Our target was a DUF3558 domain-containing protein from Sphingomonadaceae, with this sequence: MSRNVIVAGFACVFLAGCNNAGGGGSAAGGGGMPAGWNATDACSIIDKAEMAGVMGAGVSDGVLSMVHEPDQATAGVSECGYTLADGDRVSVLTRWSPVADNTPESIATTRSVMADTLKAAGGPQVEDLSGVGKAAFFVPKINQLDVFLDDARMLVLTLPTSLDAADAKEKGLALVATAN

We began with this 76-residue minibinder: SERSKEILILAFKIFFFSPDFNPDEPVSEEEMLKIFDEYVRLNDKDGAFDKEFLKQLKKVFKLAIEIYNKKIKEKQ

Computed backbone of the complex, before any changes:
Amino acid sequence: MSRNVIVAGFACVFLAGCNNAGGGGSAAGGGGMPAGWNATDACSIIDKAEMAGVMGAGVSDGVLSMVHEPDQATAGVSECGYTLADGDRVSVLTRWSPVADNTPESIATTRSVMADTLKAAGGPQVEDLSGVGKAAFFVPKINQLDVFLDDARMLVLTLPTSLDAADAKEKGLALVATAN
Amino acid sequence: SERSKEILILAFKIFFFSPDFNPDEPVSEEEMLKIFDEYVRLNDKDGAFDKEFLKQLKKVFKLAIEIYNKKIKEKQ
Repeated sequence: MSRNVIVAGFACVFLAGCNNAGGGGSAAGGGGMPAGWNATDACSIIDKAEMAGVMGAGVSDGVLSMVHEPDQATAGVSECGYTLADGDRVSVLTRWSPVADNTPESIATTRSVMADTLKAAGGPQVEDLSGVGKAAFFVPKINQLDVFLDDARMLVLTLPTSLDAADAKEKGLALVATAN
Repeated sequence: SERSKEILILAFKIFFFSPDFNPDEPVSEEEMLKIFDEYVRLNDKDGAFDKEFLKQLKKVFKLAIEIYNKKIKEKQ
């Protein structure tokens, strides 16, 4: 195995990792993205093998989209789309905030606006889930699982609308477990 | 309906889970509609979003903006 193949690229990655490892950038309230959790590559956070392990064999390659690199004020974001054997789709959206904006107030506001928007549009109620990340909620029928993993990281799963709510929630939680 | 579910899913993705969302401040409808338009431009290259779908999607998106801004104002 040759370690010298990507010396220049490895040095760039090493410098970014050193900043995180240097203590200043690894604080919970800011700095760079956690090592091994790249919000701009959602397909690596829940990969094809992990998706197939939960959703069944015959899962497509992940299709990465909506890539935004973080800067000091805006989040790193991406979405990975998977097509299942039956043609249904699962999407994985990952978000990392450079300002650690997953505060209790921000989470409560997001939930409240989603709930009120759903109500005004004739949609379902939001269900709170305990013991999942910092906070989590599930929207049945659209089968969306929203997880605030910590002060900065967020994961949004959209399971097939063809699944009943209990099955979608169970499978979504299994997928979240692979993404920590 | 399935179309109504898709509209809610996409409206929430564009609004709450975008890189530009700053949850501590009121949002400009003009700036949020630029984000909406960019999303449509990048994802509707093959005409997958028909005119009525886009109209309803924008309506729900604007509703979320109005509800959000009202709640932020109430905190102040």

The site combined a target helix, carrying Val113, Met114, Thr117 and Leu118, with neighboring strands and loops. The strands offered nonpolar Leu93, Met154 and Val156 among polar Glu79, Arg95, Gln144 and Asp146. The binder's first helix met both helix and strands, the loop after it reached the target's Arg95 and Ser106, and its third helix lay against the target helix.

All structures and outcomes here were computed, and experiments might tell a different story. Each variant was made from the best binder so far, which we'll call the baseline, and compared with it.

## Positions 12, 64 and 67

The first variant had tryptophan in place of Phe12, serine in place of Ala64 and leucine in place of Ile67. It was a poorer predicted binder.

On the binder's first helix, Phe12 had nestled among the target's Met114, Thr117, Leu118 and Ile142. Tryptophan reached Val113 but left Leu118 and Ile142, suggesting that the larger ring fitted differently. On the third helix, Ser64 gained a hydrogen bond to the target's Thr117, while Leu67 lost the target's Val113. With the replacements made together, none could be blamed alone.

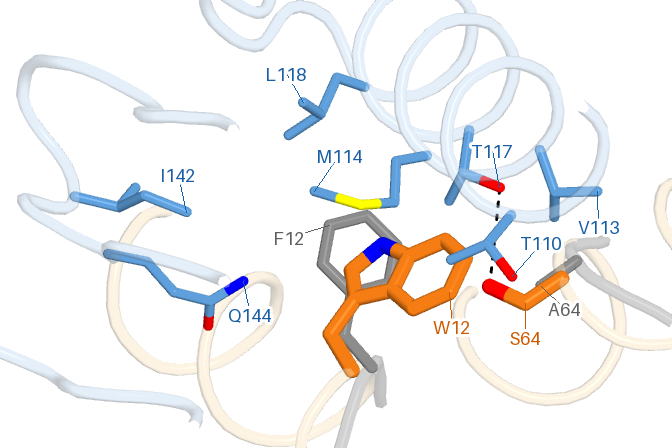
Tryptophan in place of Phe12 and serine in place of Ala64 near target Met114, Thr117 and Ile142, with old side chains gray, new ones orange and target residues blue. These views use one predicted model apiece and draw its polar contacts as dashes; some don't hold up in repeat predictions, and the text doesn't count them.

## Positions 12 and 75

Next came tyrosine in place of Phe12 and histidine in place of Lys75, a pair the calculation disfavored.

Of the target residues around position 12, tyrosine kept only Met114, perhaps because its hydroxyl was awkward in a largely nonpolar patch. Near the binder's end, histidine lost the lysine's hydrogen bond to the target's Thr109. The whole binder also shifted on the site.

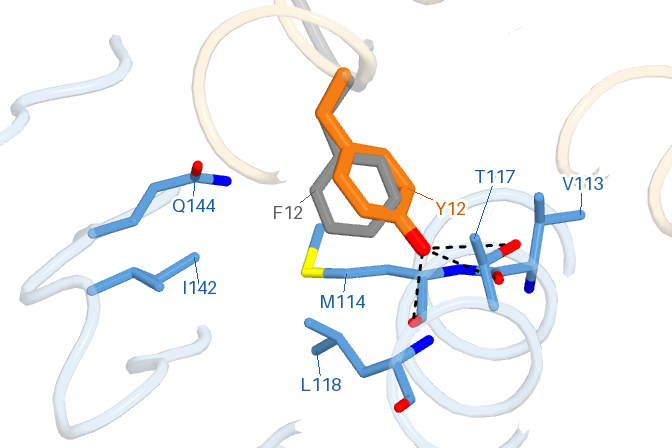
Tyrosine in place of Phe12, with target Met114, Thr117, Leu118 and Ile142.

## Positions 24, 60 and 68

With tyrosine in place of Asp24, tyrosine in place of Val60 and phenylalanine in place of Tyr68, predicted affinity was essentially unchanged.

In the binder's loop, position 24 traded a hydrogen bond to the target's Ser106 for one to Thr103. On the third helix, Tyr60 reached the target's Ala121, and Phe68 kept the old ring's target partners, Thr109 and Val113. The new contacts brought no net advantage, so the starting design remained the baseline.

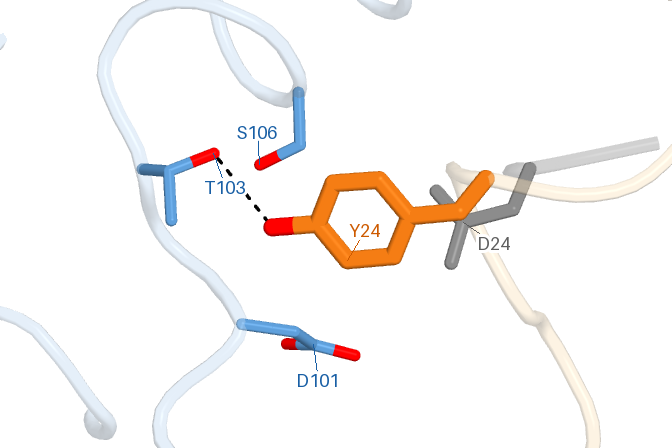
Tyrosine in place of Asp24, with target Asp101, Thr103 and Ser106.

## Positions 8 and 24

Histidine in place of Leu8, together with serine in place of Asp24, was inferior by the score.

On the first helix, histidine retained the target's Leu118 and Ile142 and added Ala121, but a polar ring may have suited those greasy neighbors less well. Serine only grazed the target's Ser106, where aspartate had made a hydrogen bond. Either change could have mattered.

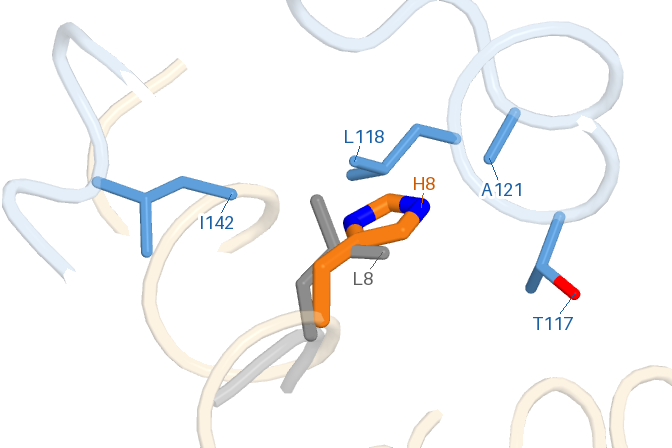
Histidine in place of Leu8, with target Leu118, Ala121 and Ile142.

## Positions 13, 39 and 75

This variant carried valine in place of Lys13, arginine in place of Tyr39 and glycine in place of Lys75. Its predicted affinity was lower.

The binder's Lys13 had formed a salt bridge with Glu79 and a hydrogen bond with Ser91 on the target's strands. Short, uncharged valine could do neither and touched the target's Leu93 instead. Arg39, on the second helix, preserved contact with the target's Met66, while Gly75 gave up the bond to its Thr109. The lost polar links were a plausible cause.

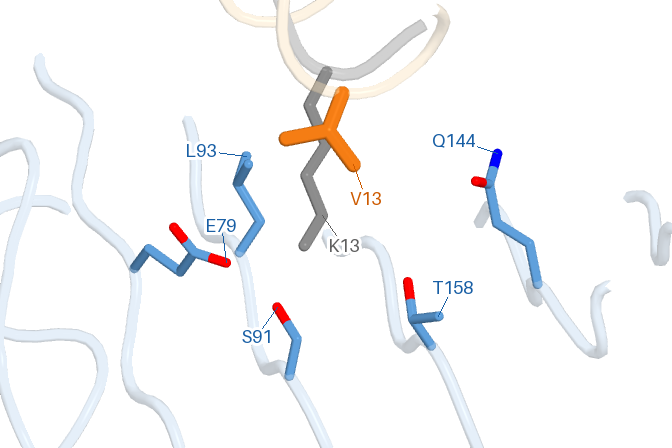
Valine in place of Lys13, with target Glu79, Ser91 and Leu93.

## Position 17

Here there was a single replacement, tyrosine in place of Phe17, and it made a better predicted binder.

At the end of the first helix, phenylalanine had rested on the target's Leu93, Met154 and Val156. Tyrosine turned toward the target's Met66 and Val77, while the binder's Phe16 took up Met154 and Val156 and also reached target Asp146. The gain came from adding a hydroxyl, possibly through this rearrangement of the rings, since no hydrogen bond from it to the target appeared in this structure. This variant became the baseline.

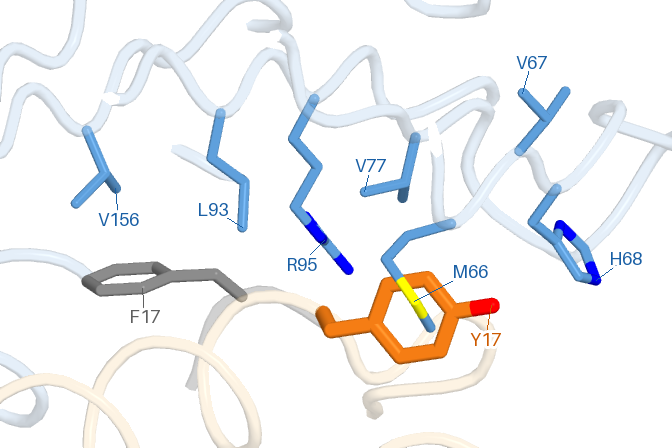
Tyrosine in place of Phe17, with target Met66, Val77, Leu93 and Val156.

## Positions 5 and 67

Methionine in place of Lys5 came with tyrosine in place of Ile67. The calculation strongly disfavored them.

The binder's Lys5 had lain along the target's Lys141, Ile142 and Thr161. Methionine made only glancing contact there, and the binder's nearby Glu2 lost its hydrogen bond to Thr161. Tyr67, meanwhile, exchanged the target's Val113 for Ala120. The start of the first helix may have loosened, though the bulkier residue on the third could also have been responsible.

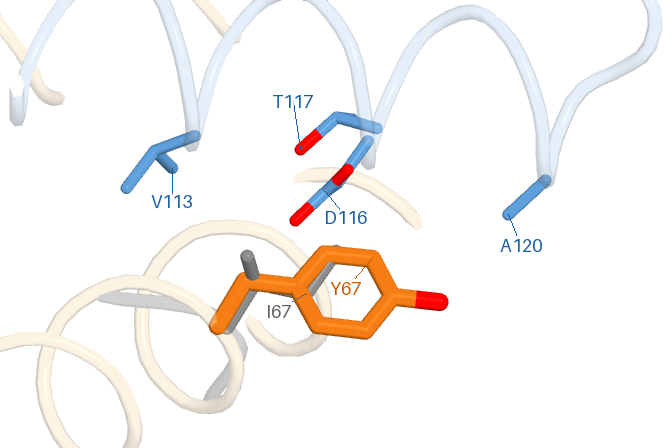
Tyrosine in place of Ile67, with target Val113, Asp116, Thr117 and Ala120.

## Positions 8, 12 and 42

Then came phenylalanine in place of Leu8, tyrosine in place of Phe12 and lysine in place of Leu42. The result was a poorer predicted binder.

Phe8 added the target's Thr117 and Ala121 to leucine's contacts. Tyr12 made a hydrogen bond to the backbone of the target's Met114 but again left Leu118 and Ile142, and again the binder moved. On the second helix, Lys42 let go of the target's Met66. The new bond evidently did not make up for what was lost.

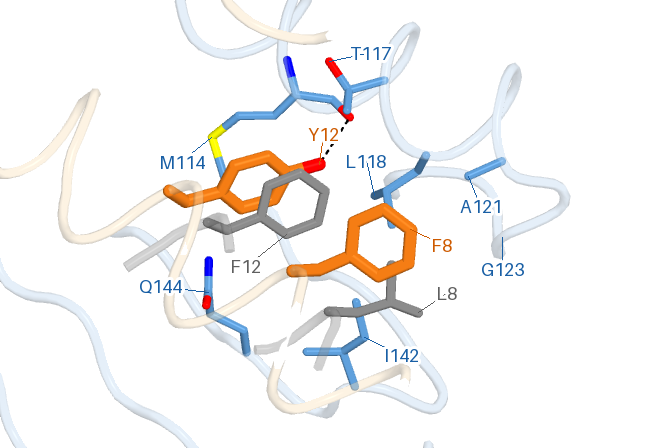
Tyrosine in place of Phe12 and phenylalanine in place of Leu8, with target Met114, Leu118, Ala121 and Ile142.

## Positions 8, 24 and 42

Phenylalanine in place of Leu8 and lysine in place of Leu42 returned, now with phenylalanine in place of Asp24. This combination was superior by the score.

Phe8 kept the target's Leu118 and Ile142 and extended to Ala121 and Gly123. In the baseline, the binder's Asp24 had sat near the target's Glu105, another negative charge. Phenylalanine removed that likely repulsion and lay against the target's Asp101, Thr103 and Ser106. Lys42 again made no lasting contact.

The contrast with the previous variant pointed to keeping Phe12, adding Phe24, or both. All three replacements joined Tyr17 in the baseline.

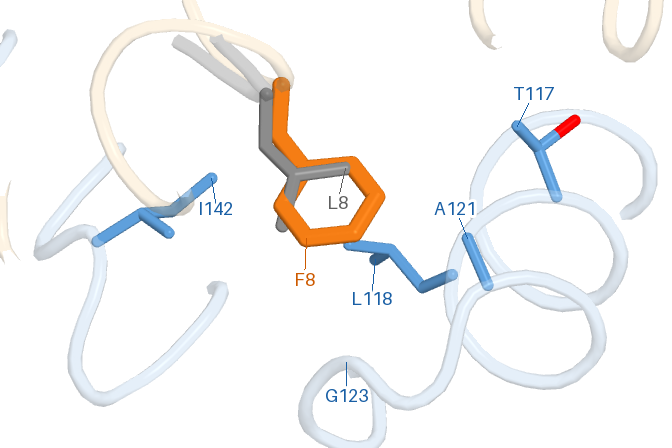
Phenylalanine in place of Leu8, with target Leu118, Ala121, Gly123 and Ile142.

## Positions 17 and 67

With phenylalanine in place of Tyr17 and threonine in place of Ile67, predicted affinity was lower.

In the current baseline, Tyr17 had settled over the target's Leu93, Met154 and Val156, with hydrogen bonds to Gln144 and Asp146. Phenylalanine kept the nonpolar contacts and even spread further, but could not form those bonds. The smaller Thr67 held the target's Val113 while losing Asp116 and Thr117. This agreed with the earlier preference for tyrosine, although it did not isolate it.

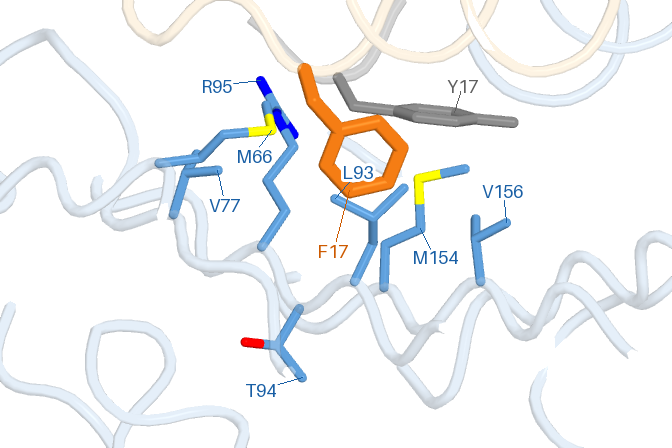
Phenylalanine in place of Tyr17, with target Val77, Leu93, Met154 and Val156.

## Positions 4 and 68

Lysine in place of Ser4 and phenylalanine in place of Tyr68 were together favored by the calculation.

Ser4 had made no persistent contact, and lysine merely brushed the target's Ala121. Phe68 met the target's Thr109 and Val113 just as tyrosine had. The binder's Phe12 regained the target's Ile142, a contact lost in the previous baseline change, but otherwise the contacts explained little. Both replacements were carried forward.

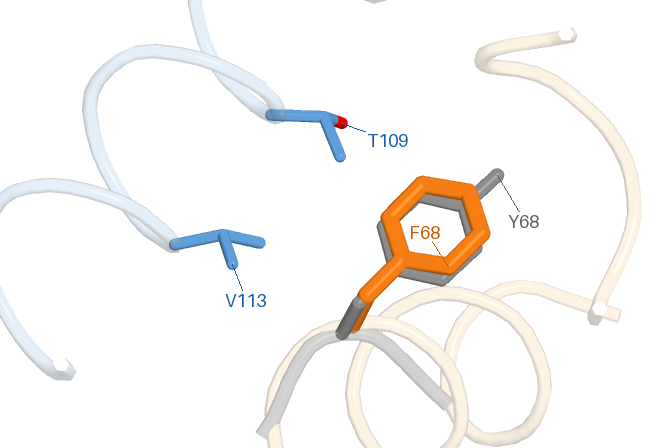
Phenylalanine in place of Tyr68, with target Thr109 and Val113.

## Positions 16 and 19

The next variant put serine in place of Phe16 and alanine in place of Pro19. It proved inferior by the score.

Phe16 had covered Thr110, Val113 and Met114 on the target helix, whereas serine touched only the target's Leu93. In the binder's loop, alanine preserved the backbone hydrogen bond to the target's Ala75 and the contact with its His68, but lost Val77. Both smaller side chains probably left nonpolar surface uncovered.

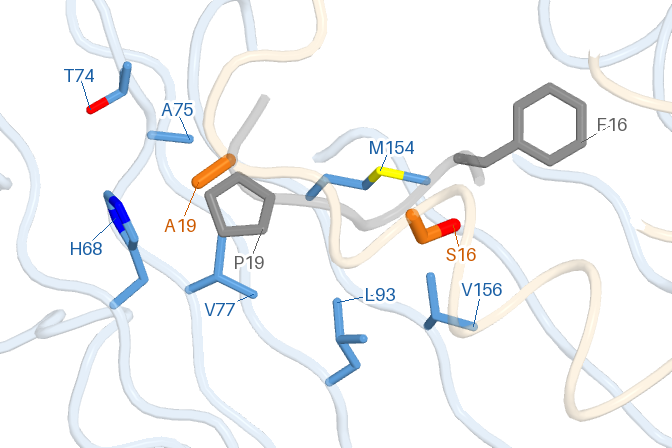
Alanine in place of Pro19 and serine in place of Phe16, with target His68, Ala75, Val77 and Leu93.

## Position 63

Glutamine in place of Leu63 left the score about level.

On the third helix, leucine had leaned on the target's Thr117 and Ala120, which glutamine only skimmed. That contact seemed to contribute little, and the baseline kept its leucine.

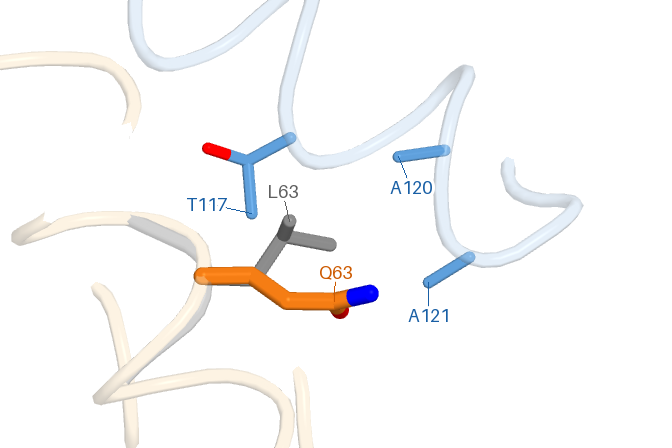
Glutamine in place of Leu63, with target Thr117, Ala120 and Ala121.

## Positions 12 and 42

Histidine in place of Phe12, paired with tyrosine in place of Lys42, gave a poorer predicted binder.

Histidine kept the target's Met114 and formed a hydrogen bond to Asp146, but abandoned Thr117, Leu118 and Ile142. Tyr42 picked up the target's Ser65 and Met66. The binder changed position, and its Lys13 no longer rested against the target's Glu79. Once more, a polar bond at position 12 appeared a poor exchange for nonpolar contact.

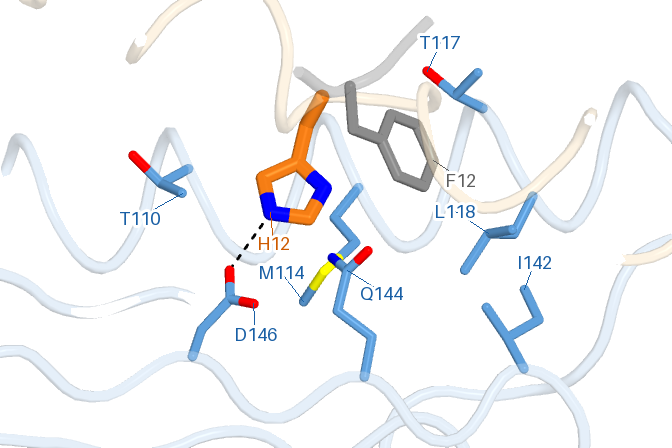
Histidine in place of Phe12, with target Met114, Leu118, Ile142 and Asp146.

## Positions 17, 42 and 68

This variant had glutamate in place of Tyr17 and tryptophan in place of both Lys42 and Phe68. Predicted affinity was far lower.

Glutamate lost tyrosine's hydrogen bonds to the target's Gln144 and Asp146, left Met154 and Val156, and brought a negative charge near the target's Glu79. Both tryptophans added target contacts, Trp42 with Ser65 and Met66, and Trp68 with Thr110. Glutamate was therefore the likeliest cause, though it was not tested alone.

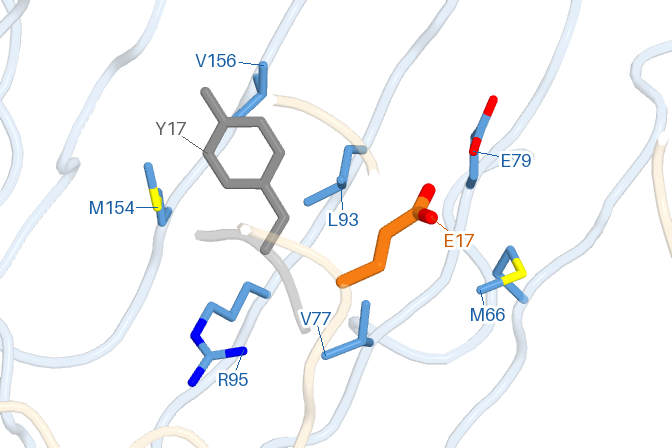
Glutamate in place of Tyr17, with target Met66, Val77, Glu79 and Leu93.

## The design and the site

The best design combined Lys4, Phe8, Tyr17, Phe24, Lys42 and Phe68. It was a far better predicted binder than the start, with a confidently modelled interface, and had this sequence: SERKKEIFILAFKIFFYSPDFNPFEPVSEEEMLKIFDEYVRKNDKDGAFDKEFLKQLKKVFKLAIEIFNKKIKEKQ

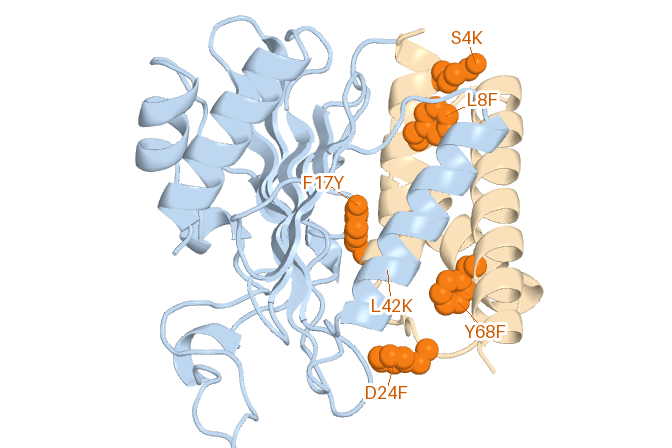
The final complex, with the target pale blue, the binder pale orange and side chains that differ from the start as orange spheres.

So what did this target want? The predictions favored an aromatic face on the binder's first helix: Phe8, Phe12 and Phe16 against the target helix, and Tyr17 over the strands, its ring on nonpolar residues and its hydroxyl within reach of the target's Gln144 and Asp146. Only Tyr17 showed its benefit in isolation, so the other preferences were inferred from combinations.

Around that core, the favored binders kept Lys5 beside the target's Lys141, Ile142 and Thr161, and Lys13 paired with its Glu79. Their loop carried Pro19 and, in the best design, an uncharged ring at 24, with backbone hydrogen bonds to the target's Arg95. The third helix set Ile67 and Phe68 against the target's Val113, while Lys71, never varied, and Lys75 supplied salt bridges. Binder position 63 tolerated glutamine, and position 42 needed no contact.

The calculation disfavored variants with larger or more polar rings at binder position 12, histidine at 8, small side chains at 13 or 16, tyrosine, threonine or leucine at 67, or no lysine at 75. The steepest predicted losses came in combinations that removed Lys5 or put a negative charge at 17, beside the target's Glu79.